A binder for this site on a universal stress protein from Burkholderiales faces a mixed chemical problem. Hydrophobic side chains lie spread across helix, strand and loop, with exposed backbone groups among them and charged residues along the rim. All effects on binding described here, like the structures themselves, are computed rather than measured.

Target sequence: MFRHILVPLDGSATAERGLQQAIRLATAHPSSILLLHVIDDFPTMREFASYELLAQEQEARANVPAAMLAAAVQQAAQAGVTAASRVAFAVLDLPDTIVDIASKEHCELIVLGTHGRRGLARAVIGSVAEGVARRSPVPVMLVPPAAGTVAETATAGRPPAHRSIA

The starting design, a helical minibinder of 66 residues: MTPKEMVLRYGPSILEQFEDELTPEEREEIIRWLRLAEERGDPETLEESYRLFSELKERLKRRRRQ

Predicted complex (target, then binder):
């Protein structure tokens, strides 16, 4: 039984599928969800200064991660699932950051969307999903992309995983 | 995410992820700049905080590698 579920989100359709799966688990077995966005592309000082100017003029313009997390919290709430959100920098690397937060927040499961593979027709688990699965001290549920993915463009260059029919 | 929110997430990420590797001086400096960023939030304070955190992160990563 998983009482606390960590769900990393990056705005991709695959991450959204991970969220939906975690919500289904949490409604079936009452659980809380921790929604996590990790920043791993650190702005340069020049880029940071540009964000500063934009935020002073148009605060909402630079709020894409906040809006994504708020929508995810609302989705969980609409299903009757307690959720909180957190943003962190990947000061270590992205898999280690995810695993570290899962441990420190006492999460019992990580639900993570997979990356598709580069190129054609081969199933590949993305490097973040592979790193988390290899390093995690708790179970990891990997959720593949659907064939007709939700229209999020963040999945460019990530083809769908192959599925075996059982 | 605003620049202020970015700084207020960056500092704690260093504190958490390098928990046992920070000197007392480094830890106190992060806490001081987080307090300043929260209280003032002006461009100069936020930029200096971001610079300090970025420099410290790189120093800590070099230390960990060896």
């Amino acid at each position: 039984m998983f009482r606390h579920i960590l769900v990393p989100l990056d705005g991709s359709a695959t991450a959204e599928r991970g969220l939906q799966q975690a919500i289904r688990l949490a409604t079936a077995h009452p659980s809380s969800i921790l929604l996590l966005h990790v920043i791993d592309d650190f702005p340069t000082m020049r880029e940071f200064a540009s964000y500063e100017l934009l935020a002073q003029e148009q605060e909402a313009r630079a709020n894409v991660p906040a809006a994504m997390l708020a929508a995810a919290v609302q989705q969980a709430a609409q299903a009757g699932v307690t959720a909180a959100s957190r943003v962190a920098f990947a000061v270590l690397d992205l898999p280690d950051t995810i695993v570290d937060i899962a441990s420190k927040e006492h999460c019992e499961l990580i639900v993570l969307g997979t990356h598709g593979r580069r190129g054609l027709a081969r199933a590949v688990i993305g490097s973040v999903a592979e790193g988390v699965a290899r390093r995690s001290p708790v179970p990891v549920m990997l959720v593949p992309p659907a064939a007709g993915t939700v229209a999020e463009t963040a999945t460019a260059g990530r083809p769908p995983a192959h599925r075996s029919i059982a | 995410m605003t620049p202020k929110e970015m700084v207020l997430r960056y500092g704690p990420s260093i504190l958490e992820q390098f928990e046992d590797e920070l000197t007392p001086e480094e830890r106190e400096e992060i806490i001081r700049w987080l307090r300043l960023a929260e209280e003032r939030g002006d461009p100069e304070t936020l930029e200096e905080s971001y610079r300090l955190f970025s420099e410290l992160k790189e120093r800590l990563k070099r230390r960990r590698r060896q």

The binder meets the target mainly through helices 1 and 3. Edited positions always belong to the binder, and the residues they contact belong to the target. Each design is compared with the parent sequence, the best one found up to that point.

We begin with R to L at position 9, where arginine lies against the target's V87 and F89. The edit is predicted to stabilize the complex and enters the parent sequence. Leucine keeps both contacts and adds A88, probably suiting this nonpolar strand better than a charged side chain does.

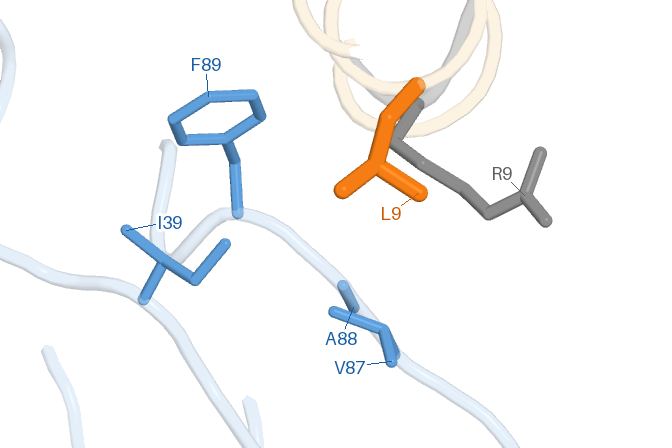
R to L at position 9, with the old side chain gray, the new one orange, and target I39, V87, A88 and F89 blue. Dashes in these pictures mark polar contacts in a single prediction; the text follows the consensus of the predictions, so the two can differ.

The second design combines Y to L at position 10 with F to I at position 18. The tyrosine touches F42, F89 and V91, and the phenylalanine V91 and L92. This is a far poorer predicted binder, with no reliable placement on the target. Smaller aliphatic groups may fail to cover what the rings covered.

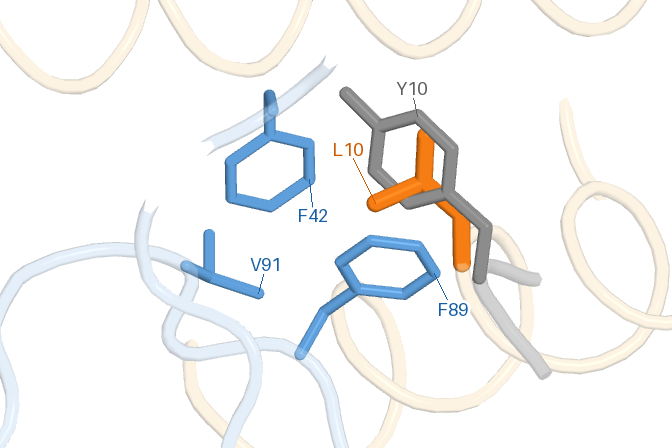
Y to L at position 10, beside target F42, F89 and V91.

Next come Q to A at position 17 and T to L at position 45. The glutamine hydrogen-bonds to T97 and the backbone of F89, V91 and L92, while the threonine has no lasting contact. The pair is predicted to destabilize the complex greatly. Alanine only grazes the target and position 45 stays uninvolved, so the lost hydrogen bonds are the likely cause.

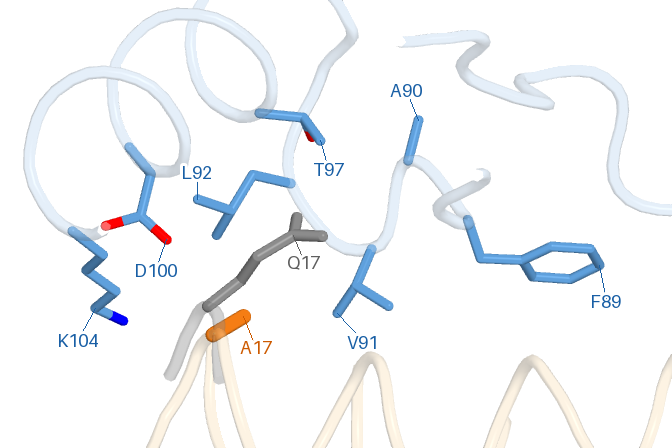
Q to A at position 17, near target F89, V91, L92 and T97.

Now consider M to L at position 1, S to W at position 13 and Y to F at position 50. The methionine touches I39, while the serine and tyrosine hydrogen-bond to the target backbone at F89 and P43, respectively. A far poorer predicted binder results, and its position is uncertain. Losing both hydroxyls or crowding in tryptophan could be responsible.

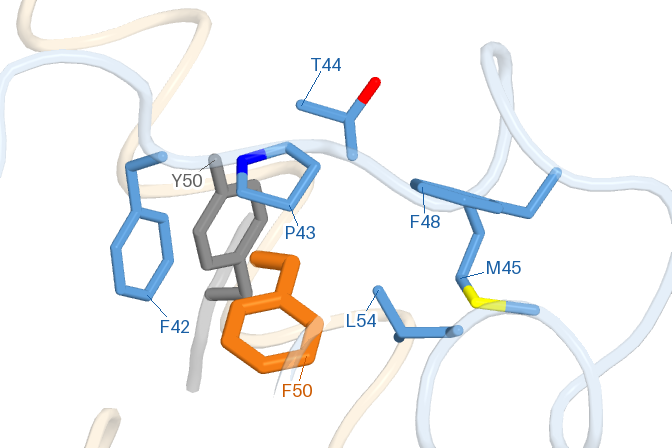
Y to F at position 50, beside target P43, M45 and F48.

The fifth design makes P to Y at position 3 and L to F at position 9. The proline rests on F48, Y51 and E52, and the leucine on V87, A88 and F89. The edits are predicted to destabilize the complex severely. No dependable arrangement emerges, perhaps because one or both rings are too bulky.

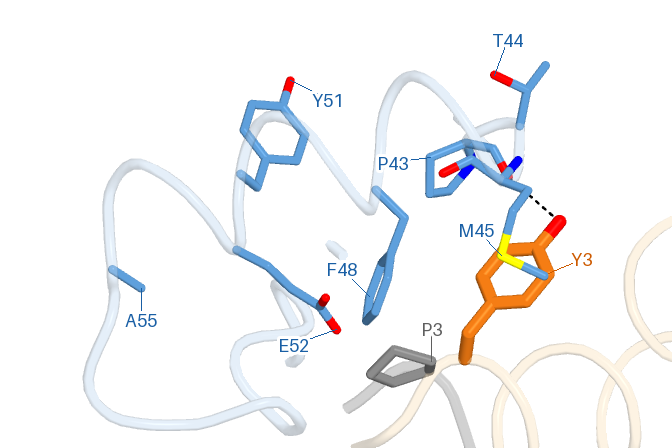
P to Y at position 3, near target F48, Y51 and E52.

Take I to V at position 14 with E to P at position 16. The isoleucine contacts V91, while the glutamate forms a salt bridge with R86 and a backbone hydrogen bond to K104. The design is a much poorer predicted binder and cannot be placed confidently. Proline lacks both the charge and an amide hydrogen, so it plausibly costs the salt bridge and distorts helix 1.

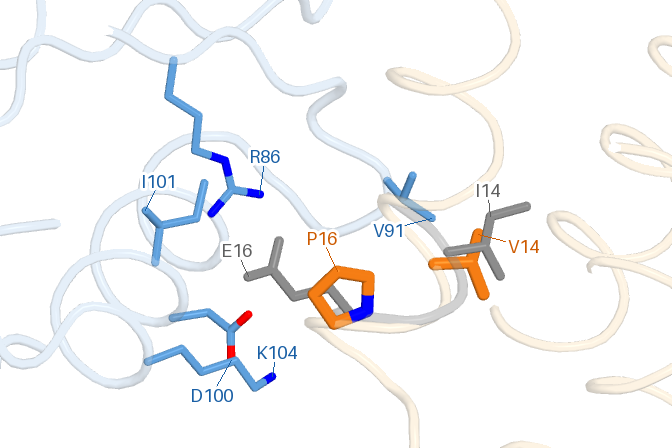
E to P at position 16 and I to V at position 14, overlaid on the parent's pose near target R86, V91 and K104.

Another design joins I to V at position 14, E to R at position 47 and K to Q at position 57. The isoleucine touches V91, the glutamate F48 and the like-charged E52, and the lysine F42 and V91. This is a better predicted binder and becomes the parent sequence. Valine retains V91, arginine meets M45 and forms a salt bridge with E52, and glutamine hydrogen-bonds to the V91 backbone. Both new polar interactions may help, but their shares cannot be separated.

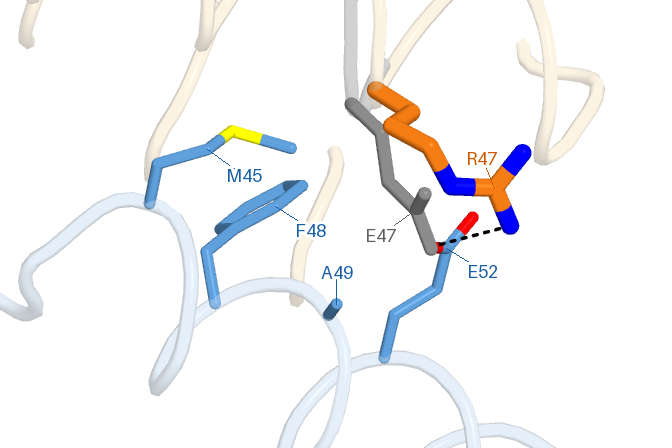
E to R at position 47, among target M45, F48, A49 and E52.

The eighth design carries L to Y at position 9, E to L at position 16 and R to E at position 47. The leucine contacts V87 and F89, the glutamate pairs with R86, and the arginine with E52. Together the edits are predicted to destabilize the complex strongly. Tyrosine keeps the strand contacts, but both salt bridges disappear, a likely source of the loss.

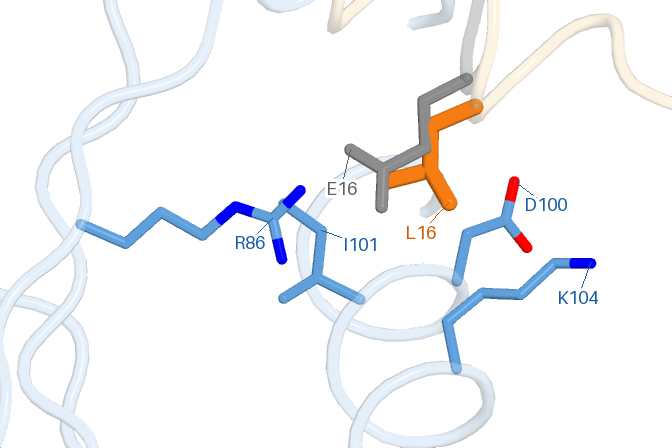
E to L at position 16, near target R86, D100 and K104.

Turn to M to W at position 6 with L to I at position 9. The methionine sits among the target's P43, F48, Y51 and F89, and the leucine against V87 and F89. The result is a far poorer predicted binder. Tryptophan adds F42, isoleucine loses V87, and contacts shift elsewhere, suggesting that the binder seats less comfortably.

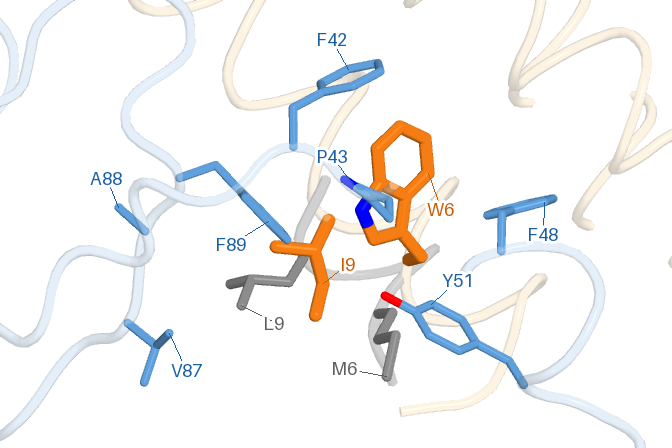
M to W at position 6 and L to I at position 9, with target F42, F48, V87 and F89.

The tenth design has L to M at position 9, E to Y at position 19 and P to Y at position 43. The leucine lies on the strand, the glutamate pairs with K104, and the proline just brushes E52 and Q56. These edits are predicted to destabilize the complex greatly, leaving no trustworthy structure. Removing the charge opposite K104 may contribute.

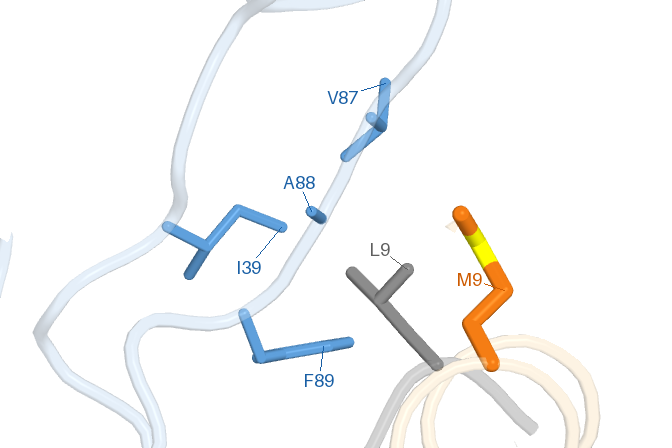
L to M at position 9, beside target V87, A88 and F89.

Now take R to H at position 47 and R to V at position 64. The first arginine contacts M45 and pairs with E52, while the second only skims L92 and D96. This gives a much poorer predicted binder. Histidine keeps M45 without the salt bridge, and valine makes no persistent contact. Losing positive charge near acidic residues is a plausible reason.

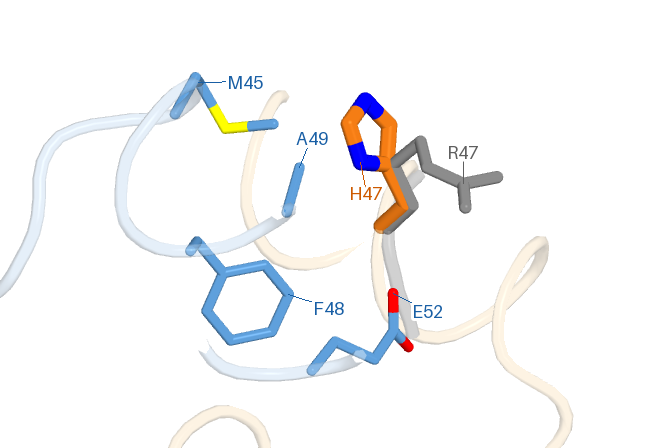
R to H at position 47, near target M45, F48 and E52.

The twelfth design makes Y to F at position 10, Y to F at position 50 and Q to V at position 57. The first tyrosine touches F42, F89 and V91, while the second and the glutamine hydrogen-bond to the target backbone at P43 and V91. The set is predicted to destabilize the complex sharply. The nonpolar contacts survive but both hydrogen bonds vanish, suggesting that packing alone is insufficient.

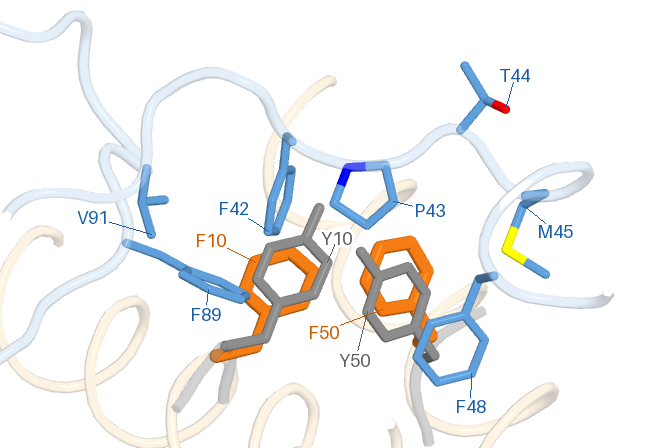
Y to F at positions 10 and 50, with target F42, P43, F48 and F89.

Consider P to A at position 12 and W to A at position 33, in helices 1 and 2. Neither old residue steadily touches the target. The pair is predicted to stabilize the complex and joins the parent sequence. The alanines also stay off the interface, so contacts do not explain the gain, though removing proline may steady helix 1. In this model, binder R47 lies against F48, A49 and Y51 without its salt bridge.

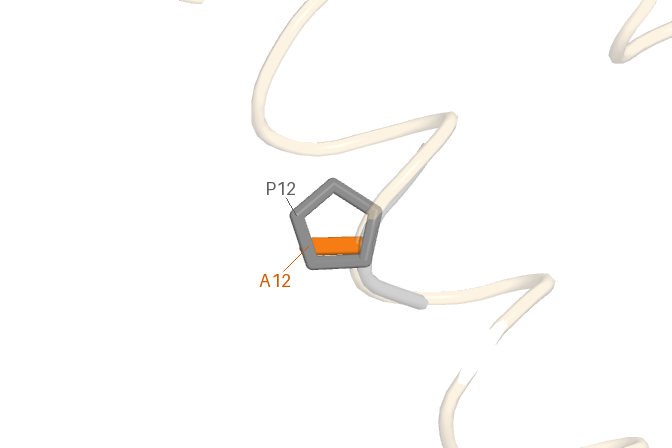
P to A at position 12, with no target residue close enough to draw.

Next are L to V at position 9, which touches V87, A88 and F89, and R to E at position 47, which touches F48, A49 and Y51. The design is a poorer predicted binder. Valine keeps the same partners, while glutamate meets M45 and F48 and sits near E52, which probably repels it.

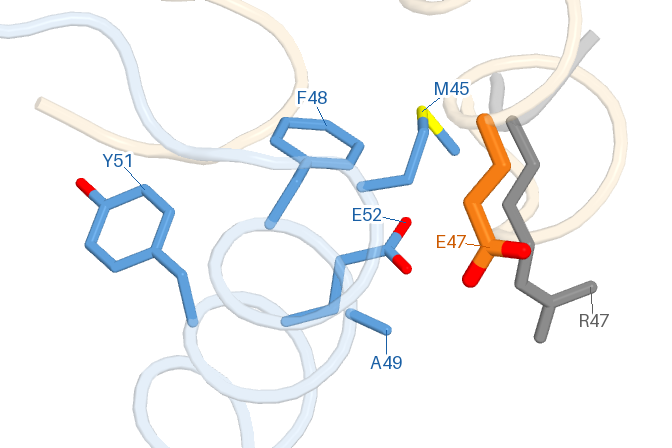
R to E at position 47, among target M45, F48, Y51 and E52.

Another design pairs Y to L at position 10 with Y to E at position 50. The first ring covers F42, F89 and V91, and the second the target's P43, M45 and F48. This is predicted to destabilize the complex greatly. Leucine retains only F89, and glutamate touches only T44, with no backbone hydrogen bond. Much of the hydrophobic surface is probably left uncovered.

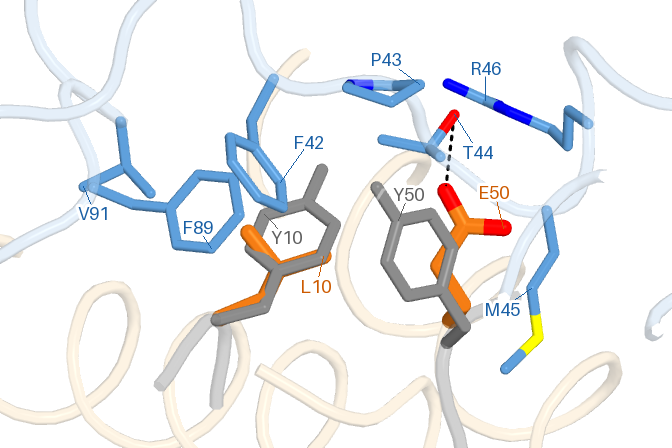
Y to E at position 50 and Y to L at position 10, with target F42, P43, T44 and F89.

Take P to D at position 43 and R to W at position 47. Both old residues touch the target's Y51, and the arginine also reaches F48 and A49. A far poorer predicted binder follows. Aspartate sits near E52, tryptophan lies on M45, Y51 and L54, and binder P3, M6 and V7 all lose F48. Repulsion and added bulk may together disturb this patch.

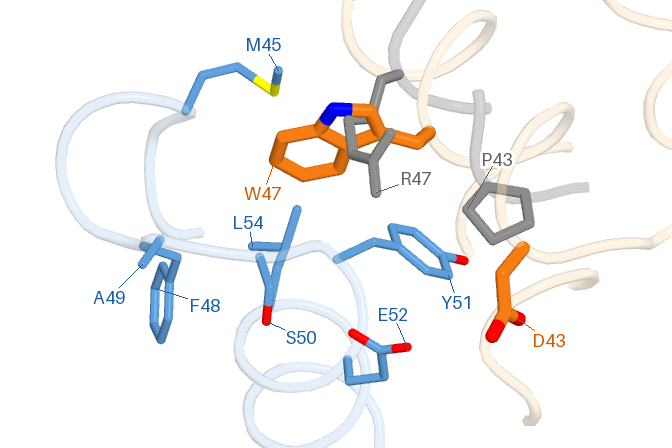
R to W at position 47 and P to D at position 43, near target F48, Y51, E52 and L54.

The best design overall is the thirteenth, a far better predicted binder than the start. It carries the new residues L9, A12, V14, A33, R47 and Q57.

Final sequence: MTPKEMVLLYGASVLEQFEDELTPEEREEIIRALRLAEERGDPETLRESYRLFSELQERLKRRRRQ

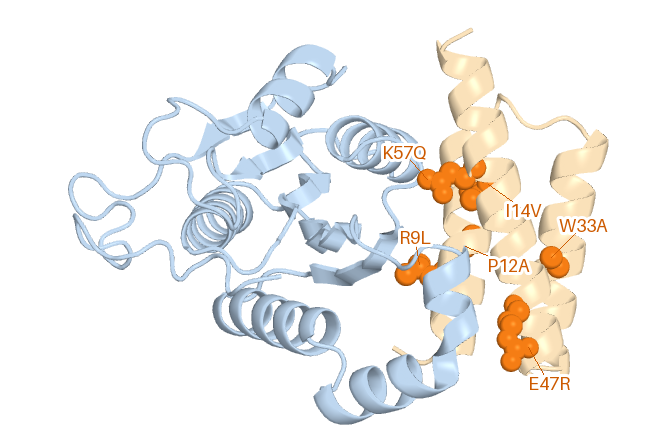
The final complex, with the target pale blue, the binder pale orange, and side chains that differ from the start as orange spheres.

The predictions favor a binder that covers the hydrophobic surface while hydrogen-bonding to the backbone within it. Binder M6, L9, Y10, V14 and F18 supply much of the cover, from target F42 and F48 across to V87, F89, V91 and L92. Binder S13, Q17, Y50 and Q57 offer hydroxyls and amides to the target backbone. At the rim, the predictions favor acids at positions 16 and 19, facing target R86 and K104, and arginine at position 47, near target E52.

They disfavor designs that strip those polar groups, shrink the rings at positions 10, 18 and 50, put aromatics at positions 3, 6 or 9, add proline within helix 1, or place acids near target E52. Only leucine at position 9 is tested alone, so the other preferences remain inferences from combined edits.